Substitutions in a nanobody directed at the copper resistance protein NlpE

The target was the copper resistance protein NlpE from Flavobacteriaceae.

Target sequence: MKKILVSALLICGFSSCAQELTCADFKTGEFLIPADSLNAQSFKVTRKDGQQIELDEKGDETLVDIKYKDDCNYILTYNENSKNLDELARYINASGGIRVEVLKIEGDTLTYSGVIENDSLRYEMPGKLVKLK

Starting nanobody sequence: QVKLQESGGGLVQPGESLTLSCAVSVRINEDYVLGWYRQAPGKQREMVASINSDGGTRYLDSVKGRFTVSRDNTKNTVKLQMNSLKPEDTAIYYCNAIDTANGELNMYWGQGTQVTVSS

Predicted starting complex, target first:
């Protein structure tokens, strides 16, 4: 009896202590794209009003537009006004951008699958987005 | 590191033909999408033709029916046959390779070859 009551009462209420994030929580705010096999360096990401600003370790910014199909499914395209737009980014845009599907959210970490596809190529890039604020 | 070297550019009259060739420094395999881009003075680089490992091709609308891309995996070459050339086709032509091996996405460029169609 005392053991069960102490365990139940000492564990914070689920809504107060264990707040589960959803796809909507990743639409606005500050995030980290950690380094992986595709990107040797990490990127700081700011999302606001359907835009994503990616900041690399050298301080160079890349502007990305986000078009949501729903909170968990969206298309990324590189903004043509971005200073550092390269030919790979232009190729990706000409293919219709990167189609992103959120696969899971664990704590503050969103795992996604991004797909670049045209008549010549289908390329899948997995990744993670870590919520900072 | 993949290196690409174009050849076959030059000066021609309208209606004439040229064949561009691109030597690829590594064995071409199923992980490569190969193609040709061009850049005219003051313009953005644009895709002209591409060919995937299955032989599927794509063409810029303005060159369809006049240009043919091909690849020879045993000779590590990509070719662009350009027929019925027009002054509007004047540009630097670049060989391009997209490598998807090992879960990466890498894009490689040649140094370019000039094609000039007199006006």
């Amino acid at each position: 009896m005392k053991k069960i009551l102490v365990s139940a009462l000492l564990i914070c209420g689920f809504s107060s202590c264990a707040q589960e994030l959803t796809c909507a929580d990743f639409k606005t705010g500050e995030f980290l794209i950690p380094a992986d096999s595709l990107n040797a360096q990490s990127f700081k990401v700011t999302r606001k009003d359907g835009q994503q600003i990616e900041l690399d370790e050298k301080g160079d910014e890349t502007l990305v537009d986000i078009k949501y199909k729903d909170d968990c499914n969206y298309i990324l395209t590189y903004n043509e006004n971005s200073k550092n737009l390269d030919e790979l980014a232009r190729y990706i845009n000409a293919s219709g951008g990167i189609r992103v599907e959120v696969l899971k959210i664990e704590g503050d970490t969103l795992t996604y699958s991004g797909v670049i596809e045209n008549d010549s190529l289908r390329y899948e890039m997995p990744g993670k987005l870590v919520k900072l604020k | 590191q993949v290196k690409l070297q174009e050849s076959g550019g030059g000066l021609v009259q309208p209606g004439e033909s040229l064949t561009l060739s691109c030597a690829v420094s590594v064995r071409i395999n199923e992980d490569y999408v190969l193609g040709w881009y061009r850049q005219a003075p003051g313009k953005q680089r644009e895709m002209v033709a591409s060919i995937n490992s299955d032989g599927g091709t794509r063409y810029l609308d303005s060159v369809k029916g006049r240009f043919t891309v091909s690849r020879d995996n045993t000779k590590n070459t990509v070719k662009l046959q350009m027929n019925s050339l027009k002054p509007e086709d004047t540009a630097i032509y670049y060989c391009n390779a997209i490598d998807t091996a090992n879960g990466e996405l890498n894009m490689y460029w040649g140094q370019g070859t000039q094609v000039t169609v007199s006006s």

Every structure and every change in affinity described here was computed, and none was measured.

1. The first mutant carried three substitutions in CDR3 of the starting nanobody, which served as the template: Thr100→Val, Gly103→Glu and Glu104→Ile (residues are numbered sequentially along each chain). In the template, Thr100 packed against the target's Tyr123, Gly103 formed a hydrogen bond to Tyr123 through its backbone, and Glu104 made only slight contact with Leu38 and Tyr123. Predicted affinity decreased, and the template was kept. Val100 now leaned on Leu121 of the target, while Glu103 and Ile104 both packed against Leu38. Backbone hydrogen bonds to Tyr123 were modelled from binder residues 102 to 105, so the contacts do not explain the decrease. The charge of Glu103 beside a greasy leucine may have contributed.

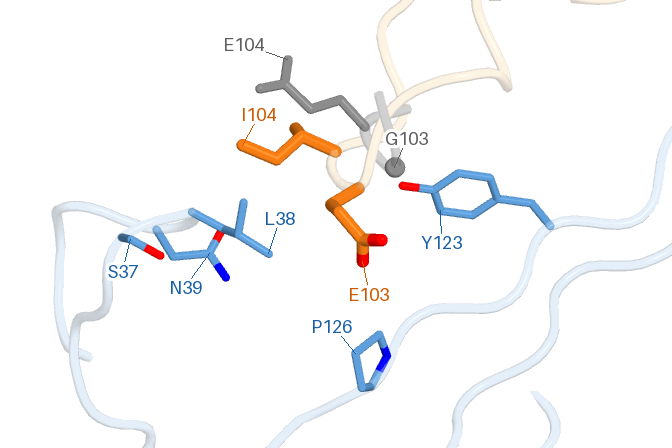
Gly103→Glu and Glu104→Ile near Ser37, Leu38, Asn39, Tyr123 and Pro126 of the target, with the old side chains in gray, the new ones in orange and the target's residues in blue. Throughout, dashed lines are the polar contacts of just the one model drawn; the discussion ignores those that don't recur across predictions.

2. Two CDR3 substitutions, Ile98→Lys and Leu105→Ile, were made together in the same template. Ile98 had packed against the target's Tyr91, and Leu105 against Leu88 and Tyr123. Predicted affinity decreased sharply, and the template stood. The model no longer placed the binder reliably, so no new contacts can be described. A charged lysine in place of a greasy side chain is the likelier cause, although the mutant does not separate the two changes.

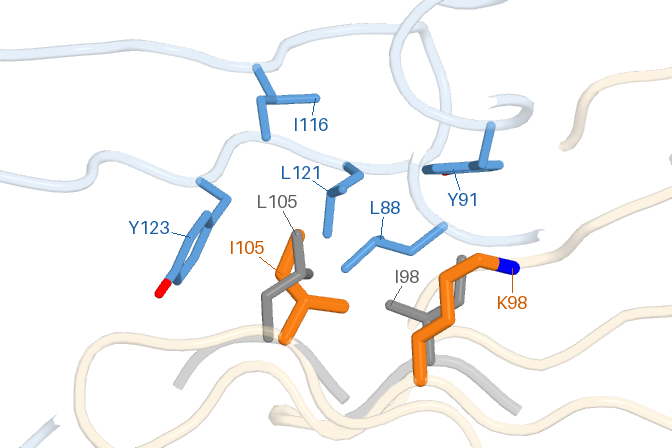
Ile98→Lys and Leu105→Ile, shown with Leu88, Tyr91, Ile116, Leu121 and Tyr123 of the target.

3. The next mutant paired Ser50→Leu in CDR2 with Leu105→Glu in CDR3. Ser50 had formed a hydrogen bond with the target's Ser120, and Leu105 had packed against Leu88 and Tyr123. There was again a large decrease in predicted affinity, with no dependable placement of the binder, and the template was unchanged. Glu105 would have set a negative charge against the hydrophobic Leu88, which probably counted against it. How much Leu50 added is unknown.

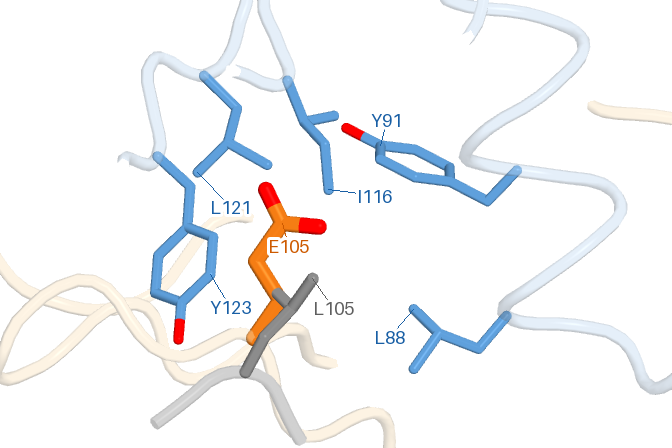
Leu105→Glu laid onto the earlier design's pose, with Leu88, Tyr91, Ile116, Leu121 and Tyr123 of the target.

4. Asp54→Glu in CDR2 was combined with Ile98→Leu in CDR3. Asp54 had no steady contact with the target, whereas Ile98 packed against Tyr91. Predicted affinity was essentially unchanged, and the template was retained. Glu54 still touched nothing steadily, and Leu98 kept the packing on Tyr91, as might be expected of two greasy side chains of equal size. Elsewhere, the side chain of Asn52 gained a hydrogen bond to the backbone of the target's Ser120, and Arg58 packed against Asn118.

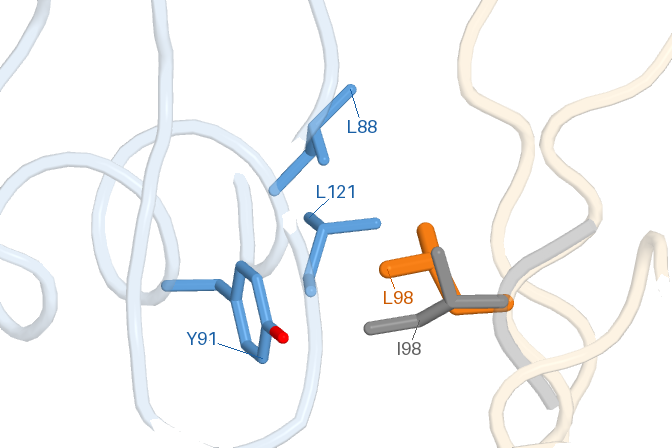
Ile98→Leu beside Leu88, Tyr91 and Leu121 of the target.

5. Ile98→Leu was then tried with two other substitutions, Gly56→Asn in CDR2 and Asn106→Arg in CDR3. Neither Gly56 nor Asn106 had a steady contact with the target. Predicted affinity increased, and this mutant, with all three substitutions, became the template. Leu98 stayed on Tyr91, Asn56 came into slight contact with Asp119 and Ser120, and Arg106 touched nothing steadily. The new contacts of Asn52 and Arg58 seen in the previous mutant appeared here too, while Val33 lost its packing on Leu121. Since those gains had brought no increase before, the contacts leave the improvement unexplained, and no single substitution can be credited.

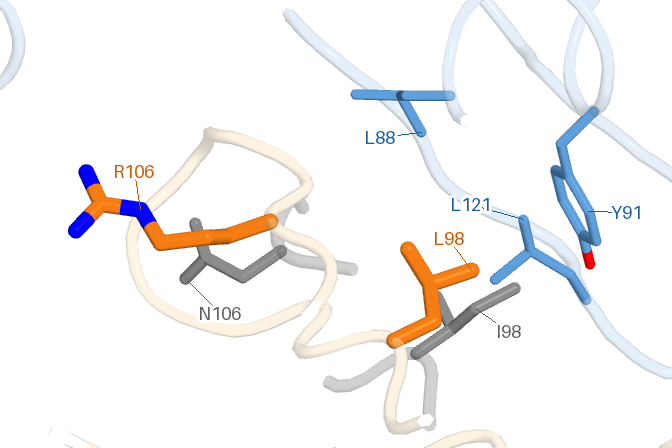
Ile98→Leu and Asn106→Arg, with Leu88, Tyr91 and Leu121 of the target.

6. A single substitution, Met107→Tyr, was made in CDR3 of the new template. Met107 had packed against Glu87, Leu88 and Tyr91 on the target's helical face. The result was a steep decrease in predicted affinity, and the template was kept. No reliable arrangement of the complex was obtained. Tyrosine is bulkier and more rigid than methionine, and probably could not be fitted among these three residues.

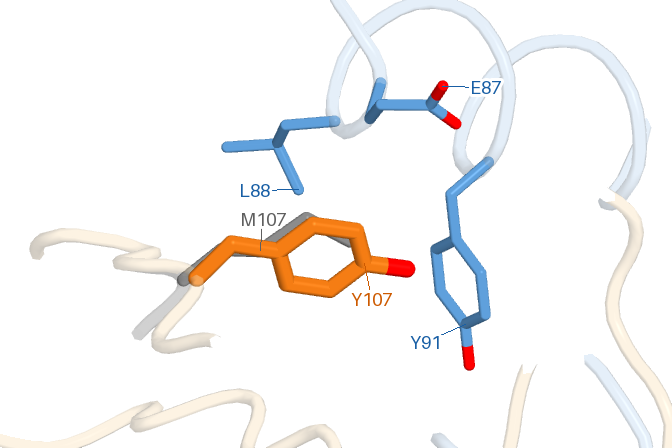
Met107→Tyr near Glu87, Leu88 and Tyr91 of the target.

7. Leu105→Tyr was also tested alone. The leucine had lain between the target's Leu88 and Tyr123. Predicted affinity decreased greatly, the binder's position became uncertain, and the template remained in place. As this was the only change, the decrease belongs to position 105. The larger, partly polar tyrosine was probably a poor substitute for a compact, greasy side chain.

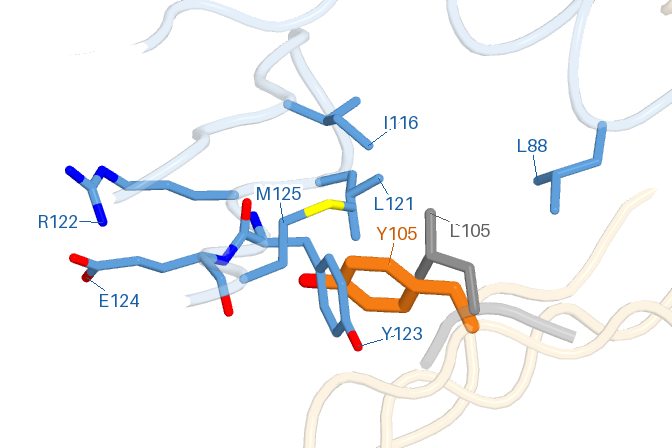
Leu105→Tyr laid onto the earlier design's pose, with Leu88, Ile116, Leu121, Arg122, Tyr123, Glu124 and Met125 of the target.

8. Leu98→Asn and Met107→His together altered two neighbours on the target's Tyr91. Leu98 had packed against Tyr91 alone, and Met107 against Glu87 and Leu88 as well. This mutant also showed a large decrease in predicted affinity, and it did not replace the template. Its pose could not be trusted. Both substitutions exchanged a greasy side chain for a polar one, which likely weakened the hydrophobic packing, but their shares cannot be told apart.

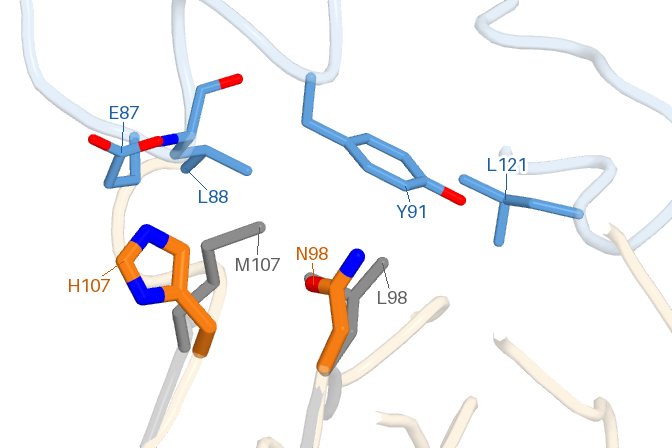
Leu98→Asn and Met107→His laid onto the earlier design's pose, with Glu87, Leu88, Tyr91 and Leu121 of the target.

9. In CDR2, Asn52→Tyr was made by itself. The side chain of Asn52 had formed a hydrogen bond to the backbone of the target's Ser120 and had packed against the same residue. Predicted affinity fell far below that of the template, which was carried on. The modelled complex lost its definition. A small polar side chain had been replaced by a large aromatic one, and its bulk was probably too great for this site.

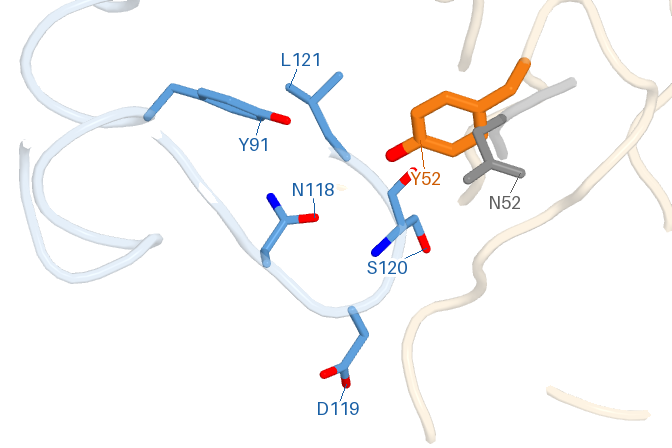
Asn52→Tyr near Tyr91, Asn118, Asp119, Ser120 and Leu121 of the target.

10. Three substitutions to isoleucine followed: Ser50→Ile in CDR2, with Glu104→Ile and Leu105→Ile in CDR3. Ser50 had been hydrogen-bonded to the target's Ser120, Glu104 had bonded to Tyr123 through its backbone, and Leu105 had packed against Leu88 and Tyr123. Predicted affinity decreased markedly, no credible pose emerged, and the template was not replaced. Isoleucine has no side-chain group able to form the hydrogen bond of Ser50, which may be part of the cause. The three effects remain entangled.

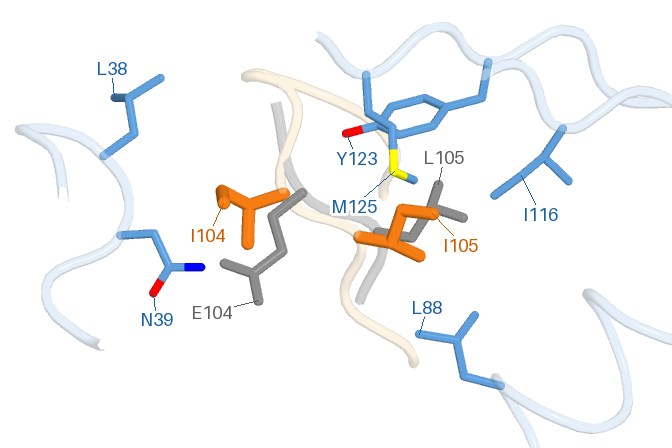
Glu104→Ile and Leu105→Ile laid onto the earlier design's pose, with Leu38, Asn39, Leu88, Ile116, Tyr123 and Met125 of the target.

11. Glu104→Asp was joined to Leu105→Asn. In the template, Glu104 held its backbone hydrogen bond to the target's Tyr123, and Leu105 its packing on Leu88 and Tyr123. The predicted affinity of this mutant decreased heavily, with the binder no longer placed with confidence, and the template stayed. Polar Asn105 was poorly suited to the greasy Leu88 and is the more probable cause, though the pair was not separated.

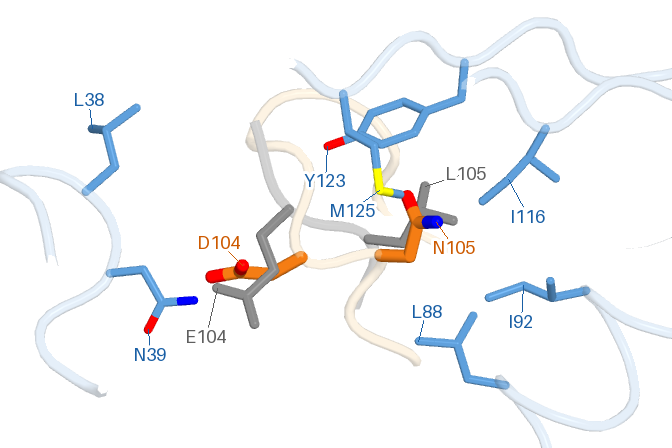
Glu104→Asp and Leu105→Asn laid onto the earlier design's pose, with Leu38, Asn39, Leu88, Ile92, Ile116, Tyr123 and Met125 of the target.

12. Glu104→Ala removed most of the side chain at position 104, where the template's contact was a backbone hydrogen bond to the target's Tyr123. No appreciable change in predicted affinity resulted, and the template was retained. Ala104 kept the hydrogen bond, and Val33 regained its packing on Leu121. The glutamate side chain therefore seems to have contributed little, since the bond came from the backbone.

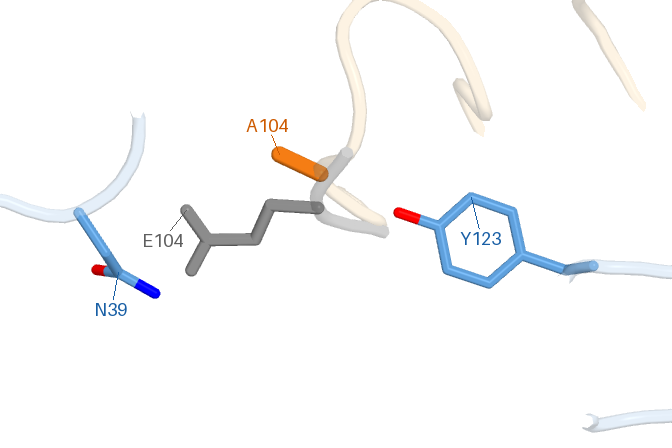
Glu104→Ala near Asn39 and Tyr123 of the target.

13. Gly103→Tyr and Glu104→Gln were introduced together in CDR3. Both template residues had bonded to the target's Tyr123 through their backbones. Predicted affinity increased, and the double mutant became the template. Tyr103 kept its backbone bond and also packed against Leu38, Met125 and Pro126, while Gln104 was left with only marginal contact with Tyr123. Val33 packed against Leu121, and the side chain of Arg58 formed a hydrogen bond to the backbone of Ala94. The broad aromatic side chain of Tyr103, where glycine had none, is the likeliest source of the gain, although Gln104 was not tested apart from it.

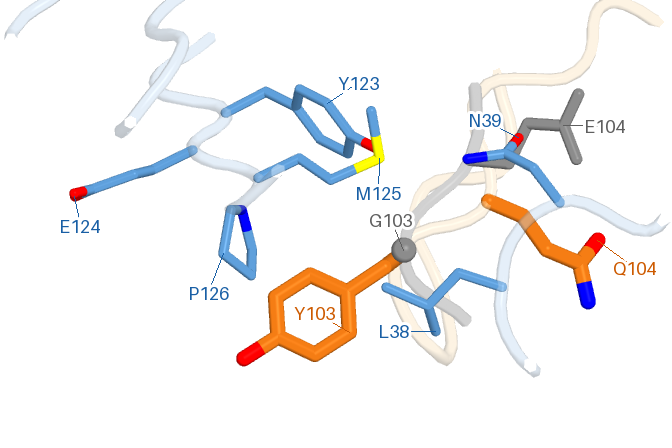
Gly103→Tyr and Glu104→Gln, with Leu38, Asn39, Tyr123, Glu124, Met125 and Pro126 of the target.

14. Asn52→Thr, Leu98→Ile and Leu105→Tyr were combined in the updated template. Asn52 had contacted the target's Ser120 by hydrogen bond and packing, Leu98 had packed against Tyr91, and Leu105 against Leu88 and Tyr123. A large decrease in predicted affinity followed, without a trustworthy pose, and the template was left as it was. Leu105→Tyr had caused a similar decrease alone and may account for this one. Isoleucine had been present at position 98 in the starting nanobody, so it is a less likely culprit.

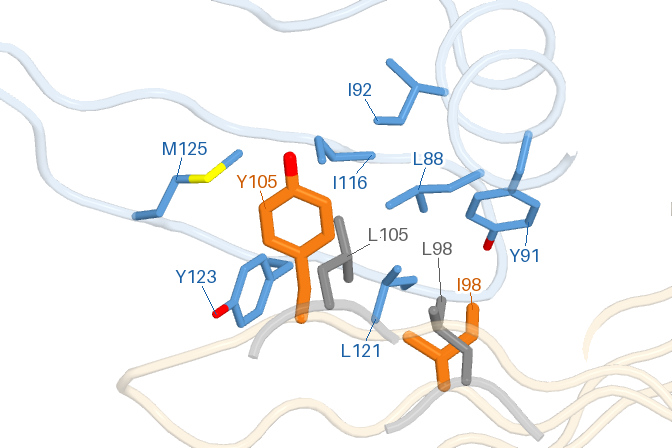
Leu98→Ile and Leu105→Tyr, with Leu88, Tyr91, Ile92, Ile116, Leu121, Tyr123 and Met125 of the target.

15. Two CDR2 substitutions, Ile51→Leu and Thr57→Lys, were made at positions with only light contacts: Ile51 with the target's Ser120, and Thr57 with Asp119 and Ser120. Predicted affinity stayed about level, and the template was not changed. Leu51 had no steady contact, and Lys57 touched Ser120 lightly. With so little contact to lose, a small effect was unsurprising.

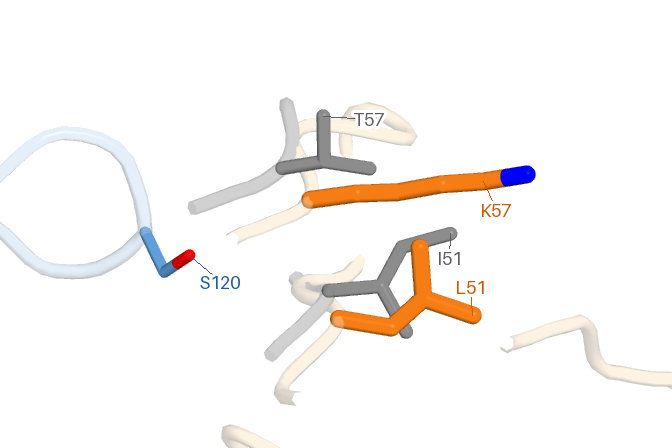
Ile51→Leu and Thr57→Lys near Ser120 of the target.

16. Arg58→Ile was a single substitution in CDR2. The side chain of Arg58 had formed a hydrogen bond to the backbone of the target's Ala94 and had packed against Asn118. Predicted affinity increased, and the mutant was adopted as the template. Ile58 gave up the hydrogen bond but packed against Asn118, Asp119 and Ser120. This wider packing by an uncharged side chain probably outweighed the lost bond.

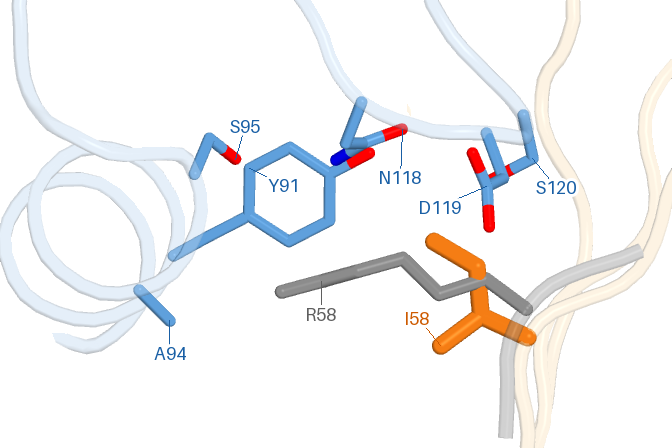
Arg58→Ile, with Tyr91, Ala94, Ser95, Asn118, Asp119 and Ser120 of the target.

This last mutant was the best design overall. It carried Gly56→Asn, Arg58→Ile, Ile98→Leu, Gly103→Tyr, Glu104→Gln and Asn106→Arg, and its predicted affinity was far greater than that of the starting nanobody.

Final nanobody sequence: QVKLQESGGGLVQPGESLTLSCAVSVRINEDYVLGWYRQAPGKQREMVASINSDGNTIYLDSVKGRFTVSRDNTKNTVKLQMNSLKPEDTAIYYCNALDTANYQLRMYWGQGTQVTVSS

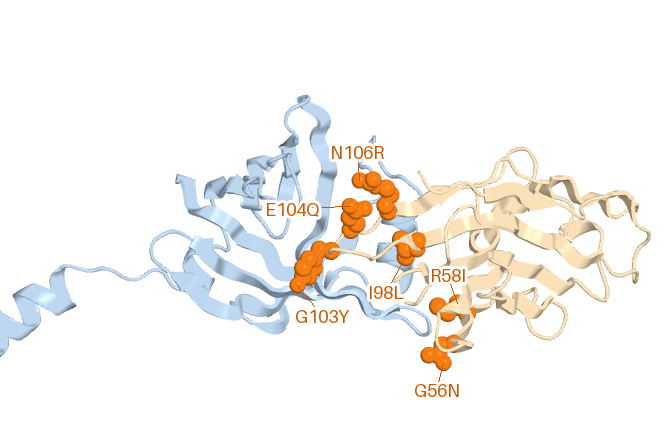
The whole final complex, with the target in pale blue, the binder in pale orange and the side chains that differ from the start as orange spheres.

The predictions favored a binder with a greasy CDR3 core against the target's Leu88, Tyr91 and Tyr123. Position 105 called for leucine: tyrosine alone was sharply unfavorable, and isoleucine, glutamate and asparagine appeared only in combinations that failed as badly. Position 107 favored methionine over tyrosine, and histidine fared poorly alongside a second change. Position 98 accepted isoleucine or leucine, whereas lysine and asparagine occurred only in unfavorable pairs.

Around the target's Ser120, small polar side chains were favored. Asn52 should not become tyrosine, and threonine there remains unresolved. Ser50 is best kept, although leucine and isoleucine were never tested there alone. At position 58, isoleucine was favored over arginine, so a hydrogen bond was not always worth more than close packing.

Near Leu38, Met125 and Pro126, a large aromatic side chain at position 103 appeared favorable, with the reservation that Gln104 arrived with it. The side chain at position 104 seemed to matter little, as alanine was tolerated. The benefit of Asn56 and Arg106 was never separated from that of Leu98. Above all, the predictions advise against placing charge, polarity or excess bulk in the greasy core, and against bulk at position 52.